Nanobody design against ribosomal protein eL30

The surface this nanobody covers on eL30, a large ribosomal subunit protein from Euryarchaeota, consists of a short, mostly hydrophobic strand, the charged helices on either side of it, and nearby loops. All structures and binding effects described here are computed predictions, and none has been measured in a laboratory.

Target sequence: MVDVASLIRKAVETGEVILGSERTIKGLKNGKIKMVIVSNNCPNEVKEDIRHYCSISGAKFREFNGDNHRLGAACGKPFAVSVLGIVNPGESKILEEEVEMG

Starting nanobody: EVQLQASGGGLVQAGGSLRLSCAASGSLSNYDTLAWYRQSPGKERELVAKSNDVPTNYADSVKGRFTISNDAAKNTVDLQMNSLKPEDTAVYYCNAQHVNYDDESIIVKSVWGQGTQVTVSS

Backbone model:
Amino acid sequence: MVDVASLIRKAVETGEVILGSERTIKGLKNGKIKMVIVSNNCPNEVKEDIRHYCSISGAKFREFNGDNHRLGAACGKPFAVSVLGIVNPGESKILEEEVEMG
Amino acid sequence: EVQLQASGGGLVQAGGSLRLSCAASGSLSNYDTLAWYRQSPGKERELVAKSNDVPTNYADSVKGRFTISNDAAKNTVDLQMNSLKPEDTAVYYCNAQHVNYDDESIIVKSVWGQGTQVTVSS
């Protein structure tokens, strides 16, 4: 199994992603998002909103096995990330079924 | 949308040098990160050098031998490759990453060019 953090890093480096809940939700409403990954400490209200929009748009929803600082580090960023929207996975296999969140 | 084109590849003997250049249709100064990747047959594309980090991020296998640099006058990002080894044989790709800030969100998008073949003979 491939480390999910490395798959996230590859998507950020080679594809197109949105870091942050507001633009991710807008992307979900426009049908542009293929998958949303949330940190394990993402506020429940935000997580429920995203889950709702994912169910409507058909986007995949996953919870990262780490807090927003660990998800930020997985994205290769020095800041915390609670919500990651994947528009284009690029060379990442993050959308494939055998991905382990952790 | 900006297009990237890598050039400068070729056949070179081990121990030799080669300079790759990545030209862009738009200003490279508008990009937050410029990088070189390479891909050998049957392997995944790997990072070689990434600019805009302090210190510059190089793959361990090329540290001390390769240098990434920007040439603002030519609007290129270059990769100077010295002390080449047969294991450096690969297609080399340049990559530019643009980061857009929108209120409380960040949009990250990568742009890729076609690669240039580097072949190092023993």

Residues are numbered sequentially along each chain, not by an antibody scheme. Every change is to the binder, and each variant builds on the best design so far. The starting nanobody has no reliably predicted position on the target.

The first variant makes Ser105Arg and Val108Thr in CDR3, the third antigen-binding loop, and predicted binding is reduced. It adds a long, positive side chain and makes a hydrophobic one polar, but neither design docks convincingly, so contacts cannot explain the result.

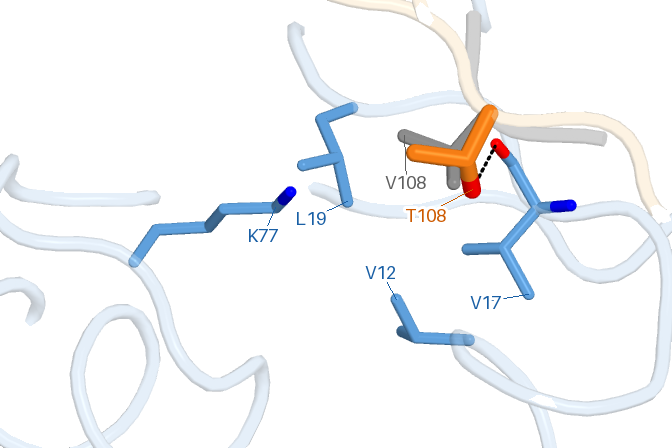
Val108Thr, with the old side chain in gray, the new one in orange, and target Val12, Val17, Leu19 and Lys77 in blue. Only one of the repeated predictions is pictured each time, with dashes for its possible hydrogen bonds; the text goes by what most predictions agree on, which may be fewer bonds.

Asn95Tyr, Asp102Glu and Ser110Lys, all in CDR3, are predicted to weaken binding. Each side chain grows, and the nanobody's placement stays too uncertain to show a cause.

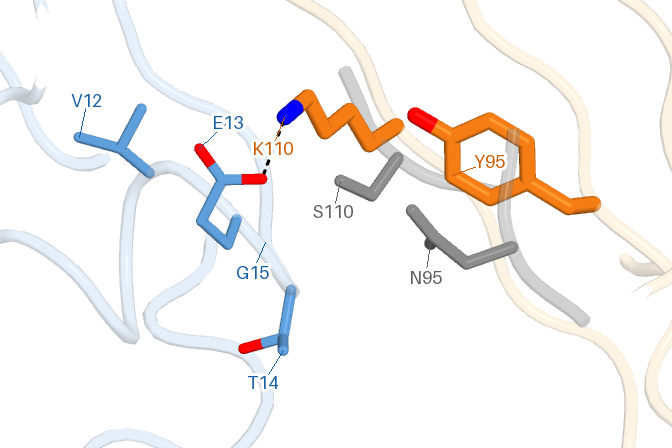
Ser110Lys and Asn95Tyr with target Val12, Glu13, Thr14 and Gly15.

For Ser105Asp with Lys109Arg, the predicted effect is negative. CDR3 gains an acid and trades one base for another, again with no dependable contacts to interpret. The starting nanobody remains the best design so far.

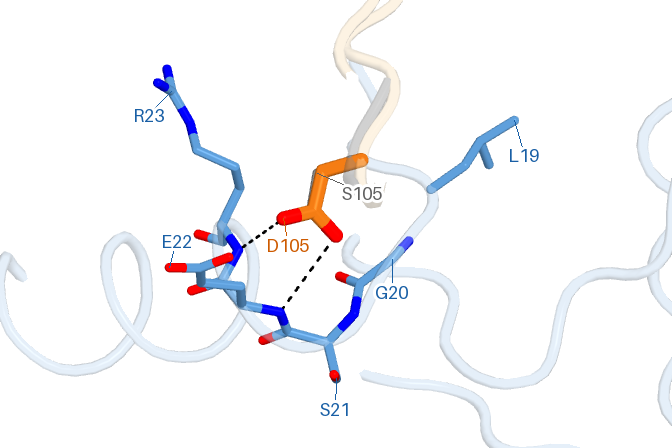
Ser105Asp with target residues Leu19 through Arg23.

Asp102Arg and Val108Ile, both in CDR3, are predicted to strengthen binding. The nanobody now takes a defined position, with Ile108 resting against target Val17 and Leu19 and forming a backbone-to-backbone hydrogen bond with Val17. Binder Arg102 lies against target Arg23, although both are positive. Isoleucine's extra carbon plausibly fits the hydrophobic strand better, but neither change is tested alone. Both are carried forward.

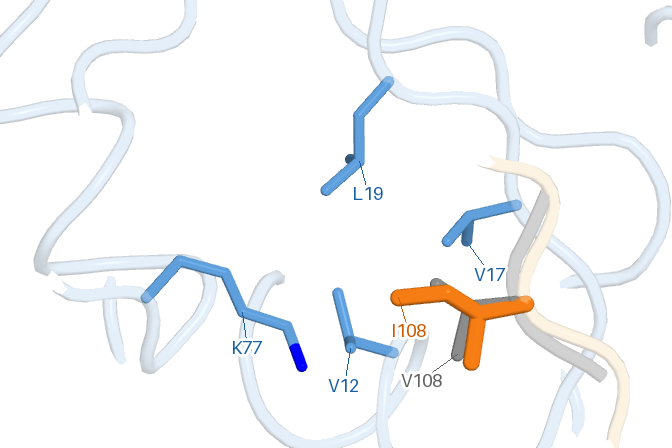
Val108Ile with target Val12, Val17, Leu19 and Lys77.

Ser105Val, Ile108Phe and Ser110Thr are predicted to destabilize the complex severely. In the best design so far, binder Ser105 hydrogen bonds to the backbone of target Arg23, while binder Ser110 bonds to the backbone of target Glu13 and Gly15 and sits against Thr14. The variant loses its defined position. Valine lacks serine's hydroxyl, and phenylalanine may be too bulky for the site on the strand.

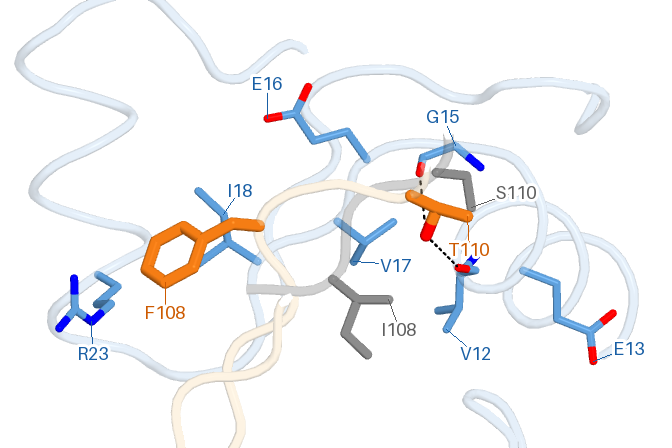
Ile108Phe and Ser110Thr with target Val12, Glu13, Gly15 and Val17.

With Asp103Glu, Ser105Lys and Ser110Asn, predicted binding is sharply reduced. Binder Asp103 had formed salt bridges with target Arg23 and Lys26, and now no contacts can be assigned. Glutamate keeps that charge, so the trouble may lie in its longer reach or in the enlargement of either serine.

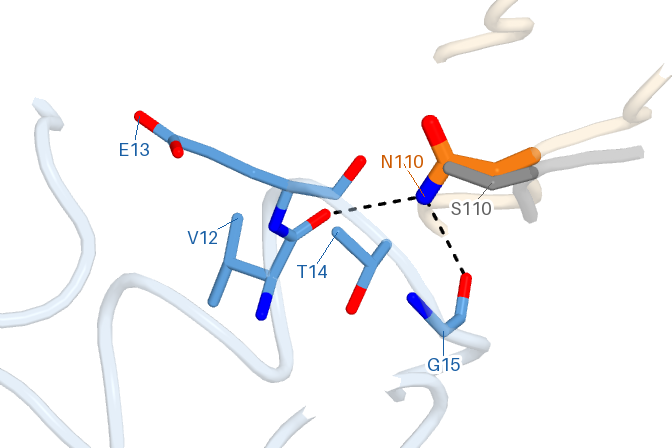
Ser110Asn with target residues Val12 through Gly15.

Arg102Glu, Asp103Asn and Ser105His are predicted to be very harmful. An acid at 102 might seem a better neighbor for target Arg23, but the variant also neutralizes Arg23's existing salt-bridge partner and puts a ring at 105. No reliable complex emerges to separate these effects.

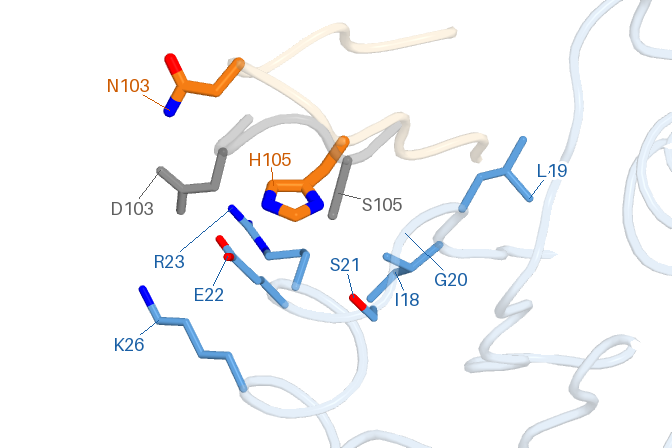
Ser105His and Asp103Asn with target Gly20, Glu22, Arg23 and Lys26.

Glu104Pro with Ser105Asp has a strongly negative predicted effect. Binder Glu104 only grazed target Leu19, while binder Ser105 bonded to the target backbone, and the docking now becomes uncertain. With so little contact to lose at 104, proline may act by restricting the loop's shape.

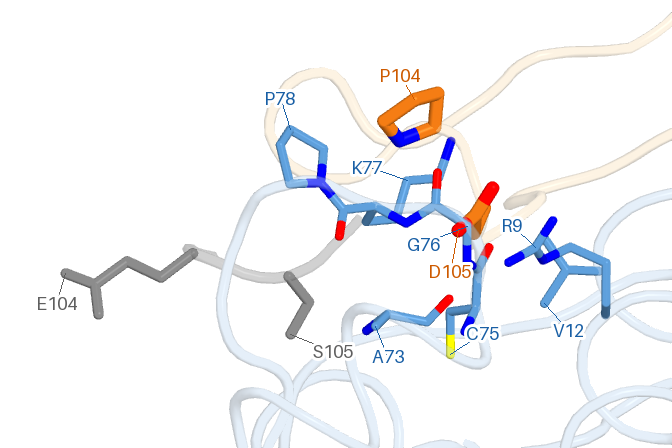
Ser105Asp and Glu104Pro, overlaid on the earlier design's pose, with target Arg9, Val12, Lys77 and Pro78.

Arg102Phe, Ile107Thr and Ser110Leu are predicted to weaken binding greatly. Binder Ile107 had made hydrophobic contact with target Ile18, which threonine would be expected to do less well, and leucine at 110 may crowd target Thr14. These are inferences, since the variant cannot be placed with confidence.

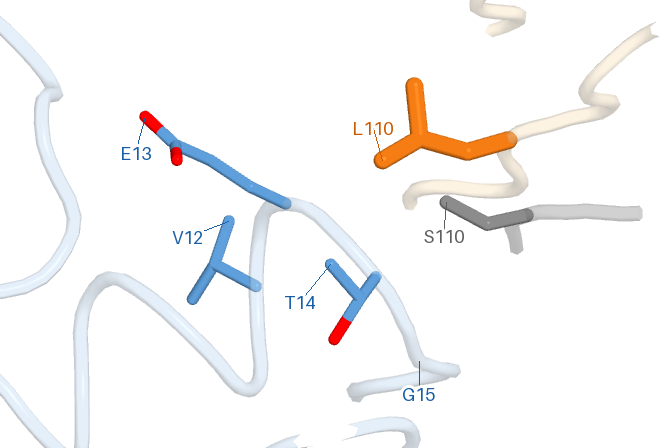
Ser110Leu with target Val12, Glu13, Thr14 and Gly15.

Pairing Ser105Lys with Ser110Ala leaves predicted binding much reduced. Both hydroxyls that reached the target backbone, at Arg23 and Glu13, are gone, and so is any settled docking. Lysine may also be repelled by target Arg23, though this pair alone cannot show which change is responsible.

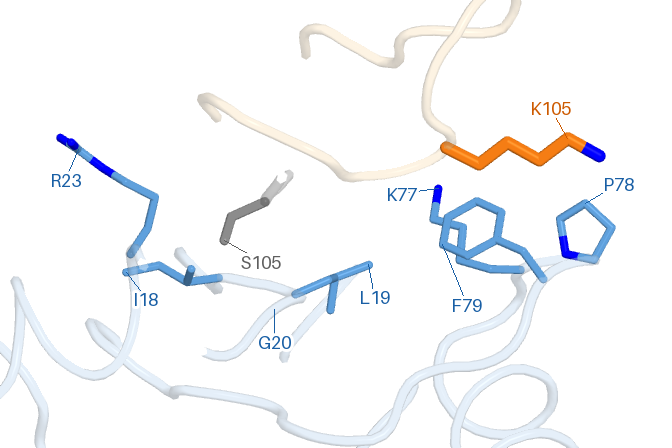
Ser105Lys, overlaid on the earlier design's pose, with target Leu19, Gly20, Arg23 and Phe79.

Gln97Gly, Ser105Tyr and Ser110Arg are predicted to destabilize the complex markedly. Glycine removes the CDR3 side chain that hydrogen bonded to the backbone of target Val12 and Glu13. Large residues also replace both serines close to the target's main chain, so crowding could explain the lack of a clear binding position.

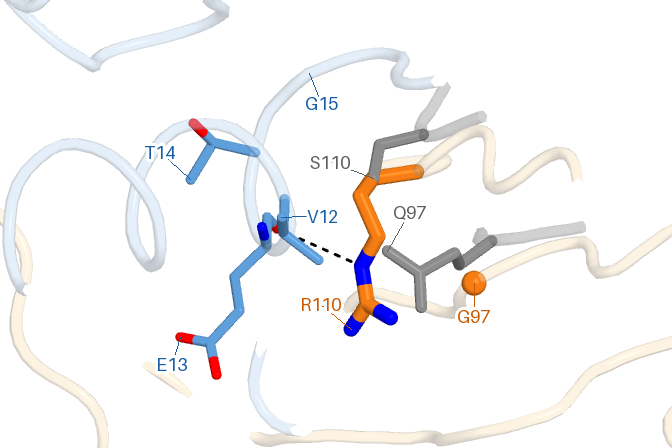
Ser110Arg and Gln97Gly with target residues Val12 through Gly15.

With His98Val, Asp103Gly and Lys109Arg, predicted binding is essentially unchanged. Position 98 has no lasting target contact in either form, and Arg109 lies against target Glu16 as lysine did. Gly103 gives up the salt bridges to target Arg23 and Lys26 but also removes an acid from beside target Glu22. Those bridges therefore seem dispensable, or their loss is offset. None of these changes is kept.

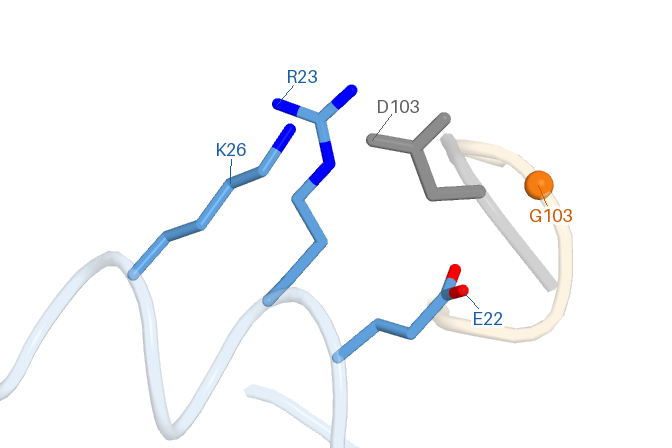
Asp103Gly with target Glu22, Arg23 and Lys26.

The predicted effect of Gln97Leu, Tyr101Leu and Glu104Pro is strongly negative. Leucine cannot make glutamine's side-chain hydrogen bonds to target Val12 and Glu13, while binder Tyr101 had no persistent contact to lose. As in the earlier variant with Pro104, the docking is unresolved, which again suggests a problem of loop shape.

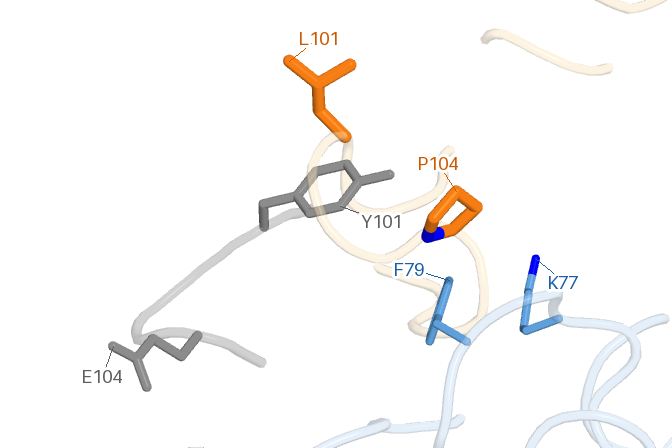
Tyr101Leu and Glu104Pro, overlaid on the earlier design's pose, with target Lys77 and Phe79.

Arg102Lys, Asp103Ala and Ser105Arg are predicted to be highly harmful. The replaced residues all touched target Arg23, and their successors have no trustworthy placement. Losing Asp103 was tolerated earlier, so suspicion falls on the large, positive residue at 105.

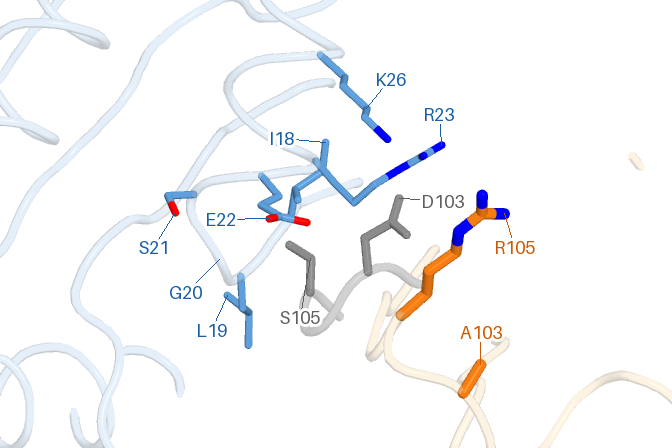
Ser105Arg and Asp103Ala, overlaid on the earlier design's pose, with target Glu22, Arg23 and Lys26.

Glu104Leu and Ser105Arg are predicted to weaken binding substantially. The light touch on target Leu19 and the hydrogen bond to target Arg23 give way to an ill-defined complex. Arginine again looks poorly suited to 105, although losing the acid at 104 may contribute.

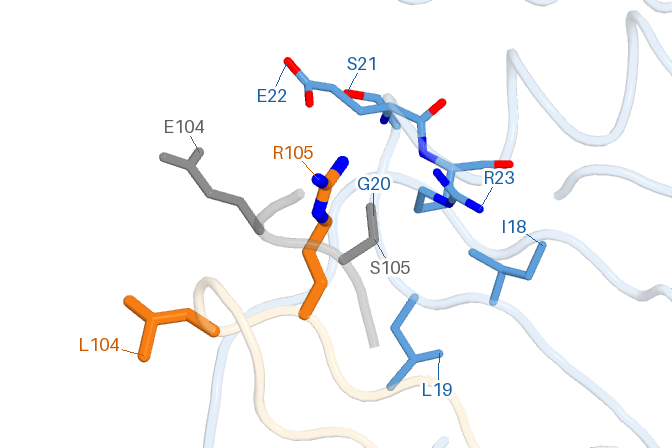
Ser105Arg and Glu104Leu, overlaid on the earlier design's pose, with target residues Ile18 through Arg23.

With Asn52Arg in CDR2 and Ser105Asp and Ser110Ala in CDR3, predicted binding is improved. Asp105 nestles against target Gly20 and Arg23 and hydrogen bonds to the backbone of both Glu22 and Arg23. These lie at the start of a target helix, where exposed amide groups suit a carboxylate, which may outweigh Glu22's like charge. Binder Ala110 loses the bond to target Glu13 but keeps the Thr14 contact and the backbone bond to Gly15. Position 52 has no consistent target contact before or after.

Elsewhere, binder Asp32 and Glu44 gain salt bridges to target Lys77 and Lys93, respectively, and binder Lys50 approaches the like charge of target Arg9. Binder Arg45 loses its bridge to target Glu91, and binder Gln97 its bonds to the target backbone. Asp105 and Ala110 each appeared in losing variants, so their companions evidently matter. All three changes are carried forward.

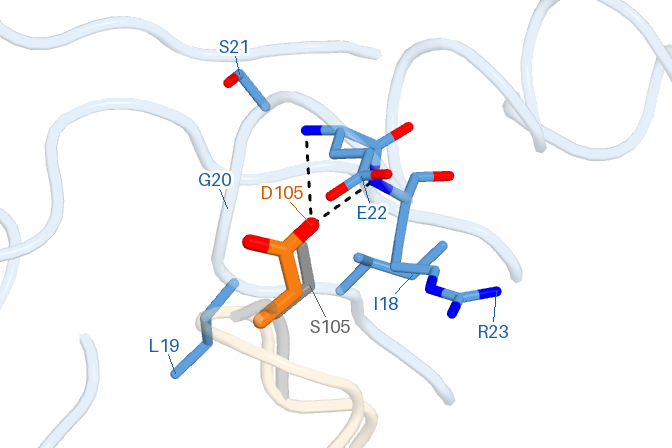
Ser105Asp with target residues Ile18 through Arg23.

Gln97Val, Val99Asp and Lys109Arg, all in CDR3, are predicted to stabilize the complex. Asp99 forms a salt bridge with target Lys77, where valine had no regular contact, while binder Asp32 loses its bridge to that lysine. Arg109 adds a salt bridge to its contact with target Glu16. Val97 only brushes target Val12 and Glu13, whereas glutamine lay against Glu13.

In the binder framework, Glu44 gains a bridge to target Lys10 and settles against target Lys93, and Arg45 gains a backbone hydrogen bond to that same Lys10. Binder Lys50 is no longer close to target Arg9. Better charge pairing is a likely explanation, though Arg109 featured in two earlier variants that brought no gain. These changes are kept.

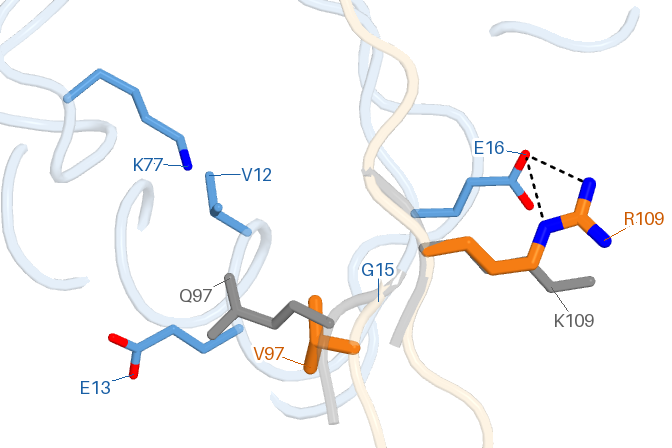
Lys109Arg and Gln97Val with target Val12, Glu13, Glu16 and Lys77.

This last variant is the best overall, with a confidently modelled interface and predicted binding greatly improved over the start. It carries Asn52Arg, Gln97Val, Val99Asp, Asp102Arg, Ser105Asp, Val108Ile, Lys109Arg and Ser110Ala.

Final nanobody: EVQLQASGGGLVQAGGSLRLSCAASGSLSNYDTLAWYRQSPGKERELVAKSRDVPTNYADSVKGRFTISNDAAKNTVDLQMNSLKPEDTAVYYCNAVHDNYRDEDIIIRAVWGQGTQVTVSS

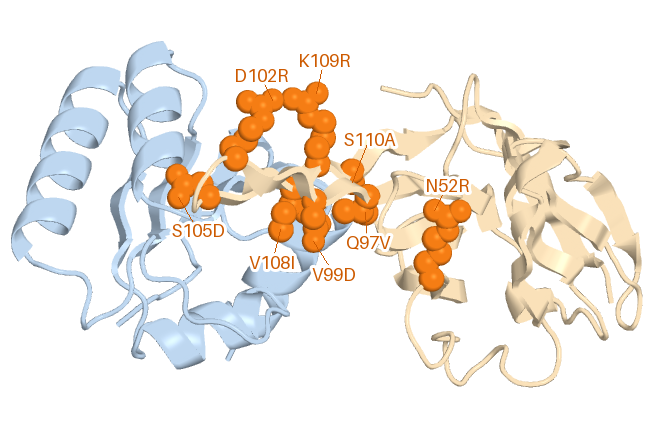
The whole final complex, with the target in pale blue, the binder in pale orange, and side chains that differ from the start as orange spheres.

The predictions favor a CDR3 that runs alongside the target strand, with binder Ile106, Ile108 and Ala110 bonded backbone to backbone with target Leu19, Val17 and Gly15. Aliphatic side chains at 106 to 108 suit this surface, with Ile106 and Ile108 covering target Val12, Val17, Leu19 and Phe79. A small residue is favored at 110, against target Thr14, which framework Tyr37 and Trp112 also touch. At 105 the preference is for a short hydrogen-bonding side chain, aspartate in the best design.

Around this core, the predictions favor complementary charges: binder Asp99 with target Lys77, Arg109 with target Glu16, Lys50 with target Glu13, Arg45 with target Glu91, and Glu44 with target Lys10 and Lys93. They disfavor variants with proline at 104, positive, aromatic or hydrophobic residues at 105, threonine or phenylalanine at 108, or anything larger than serine at 110. Because every change came with others, each of these preferences is an inference from combinations.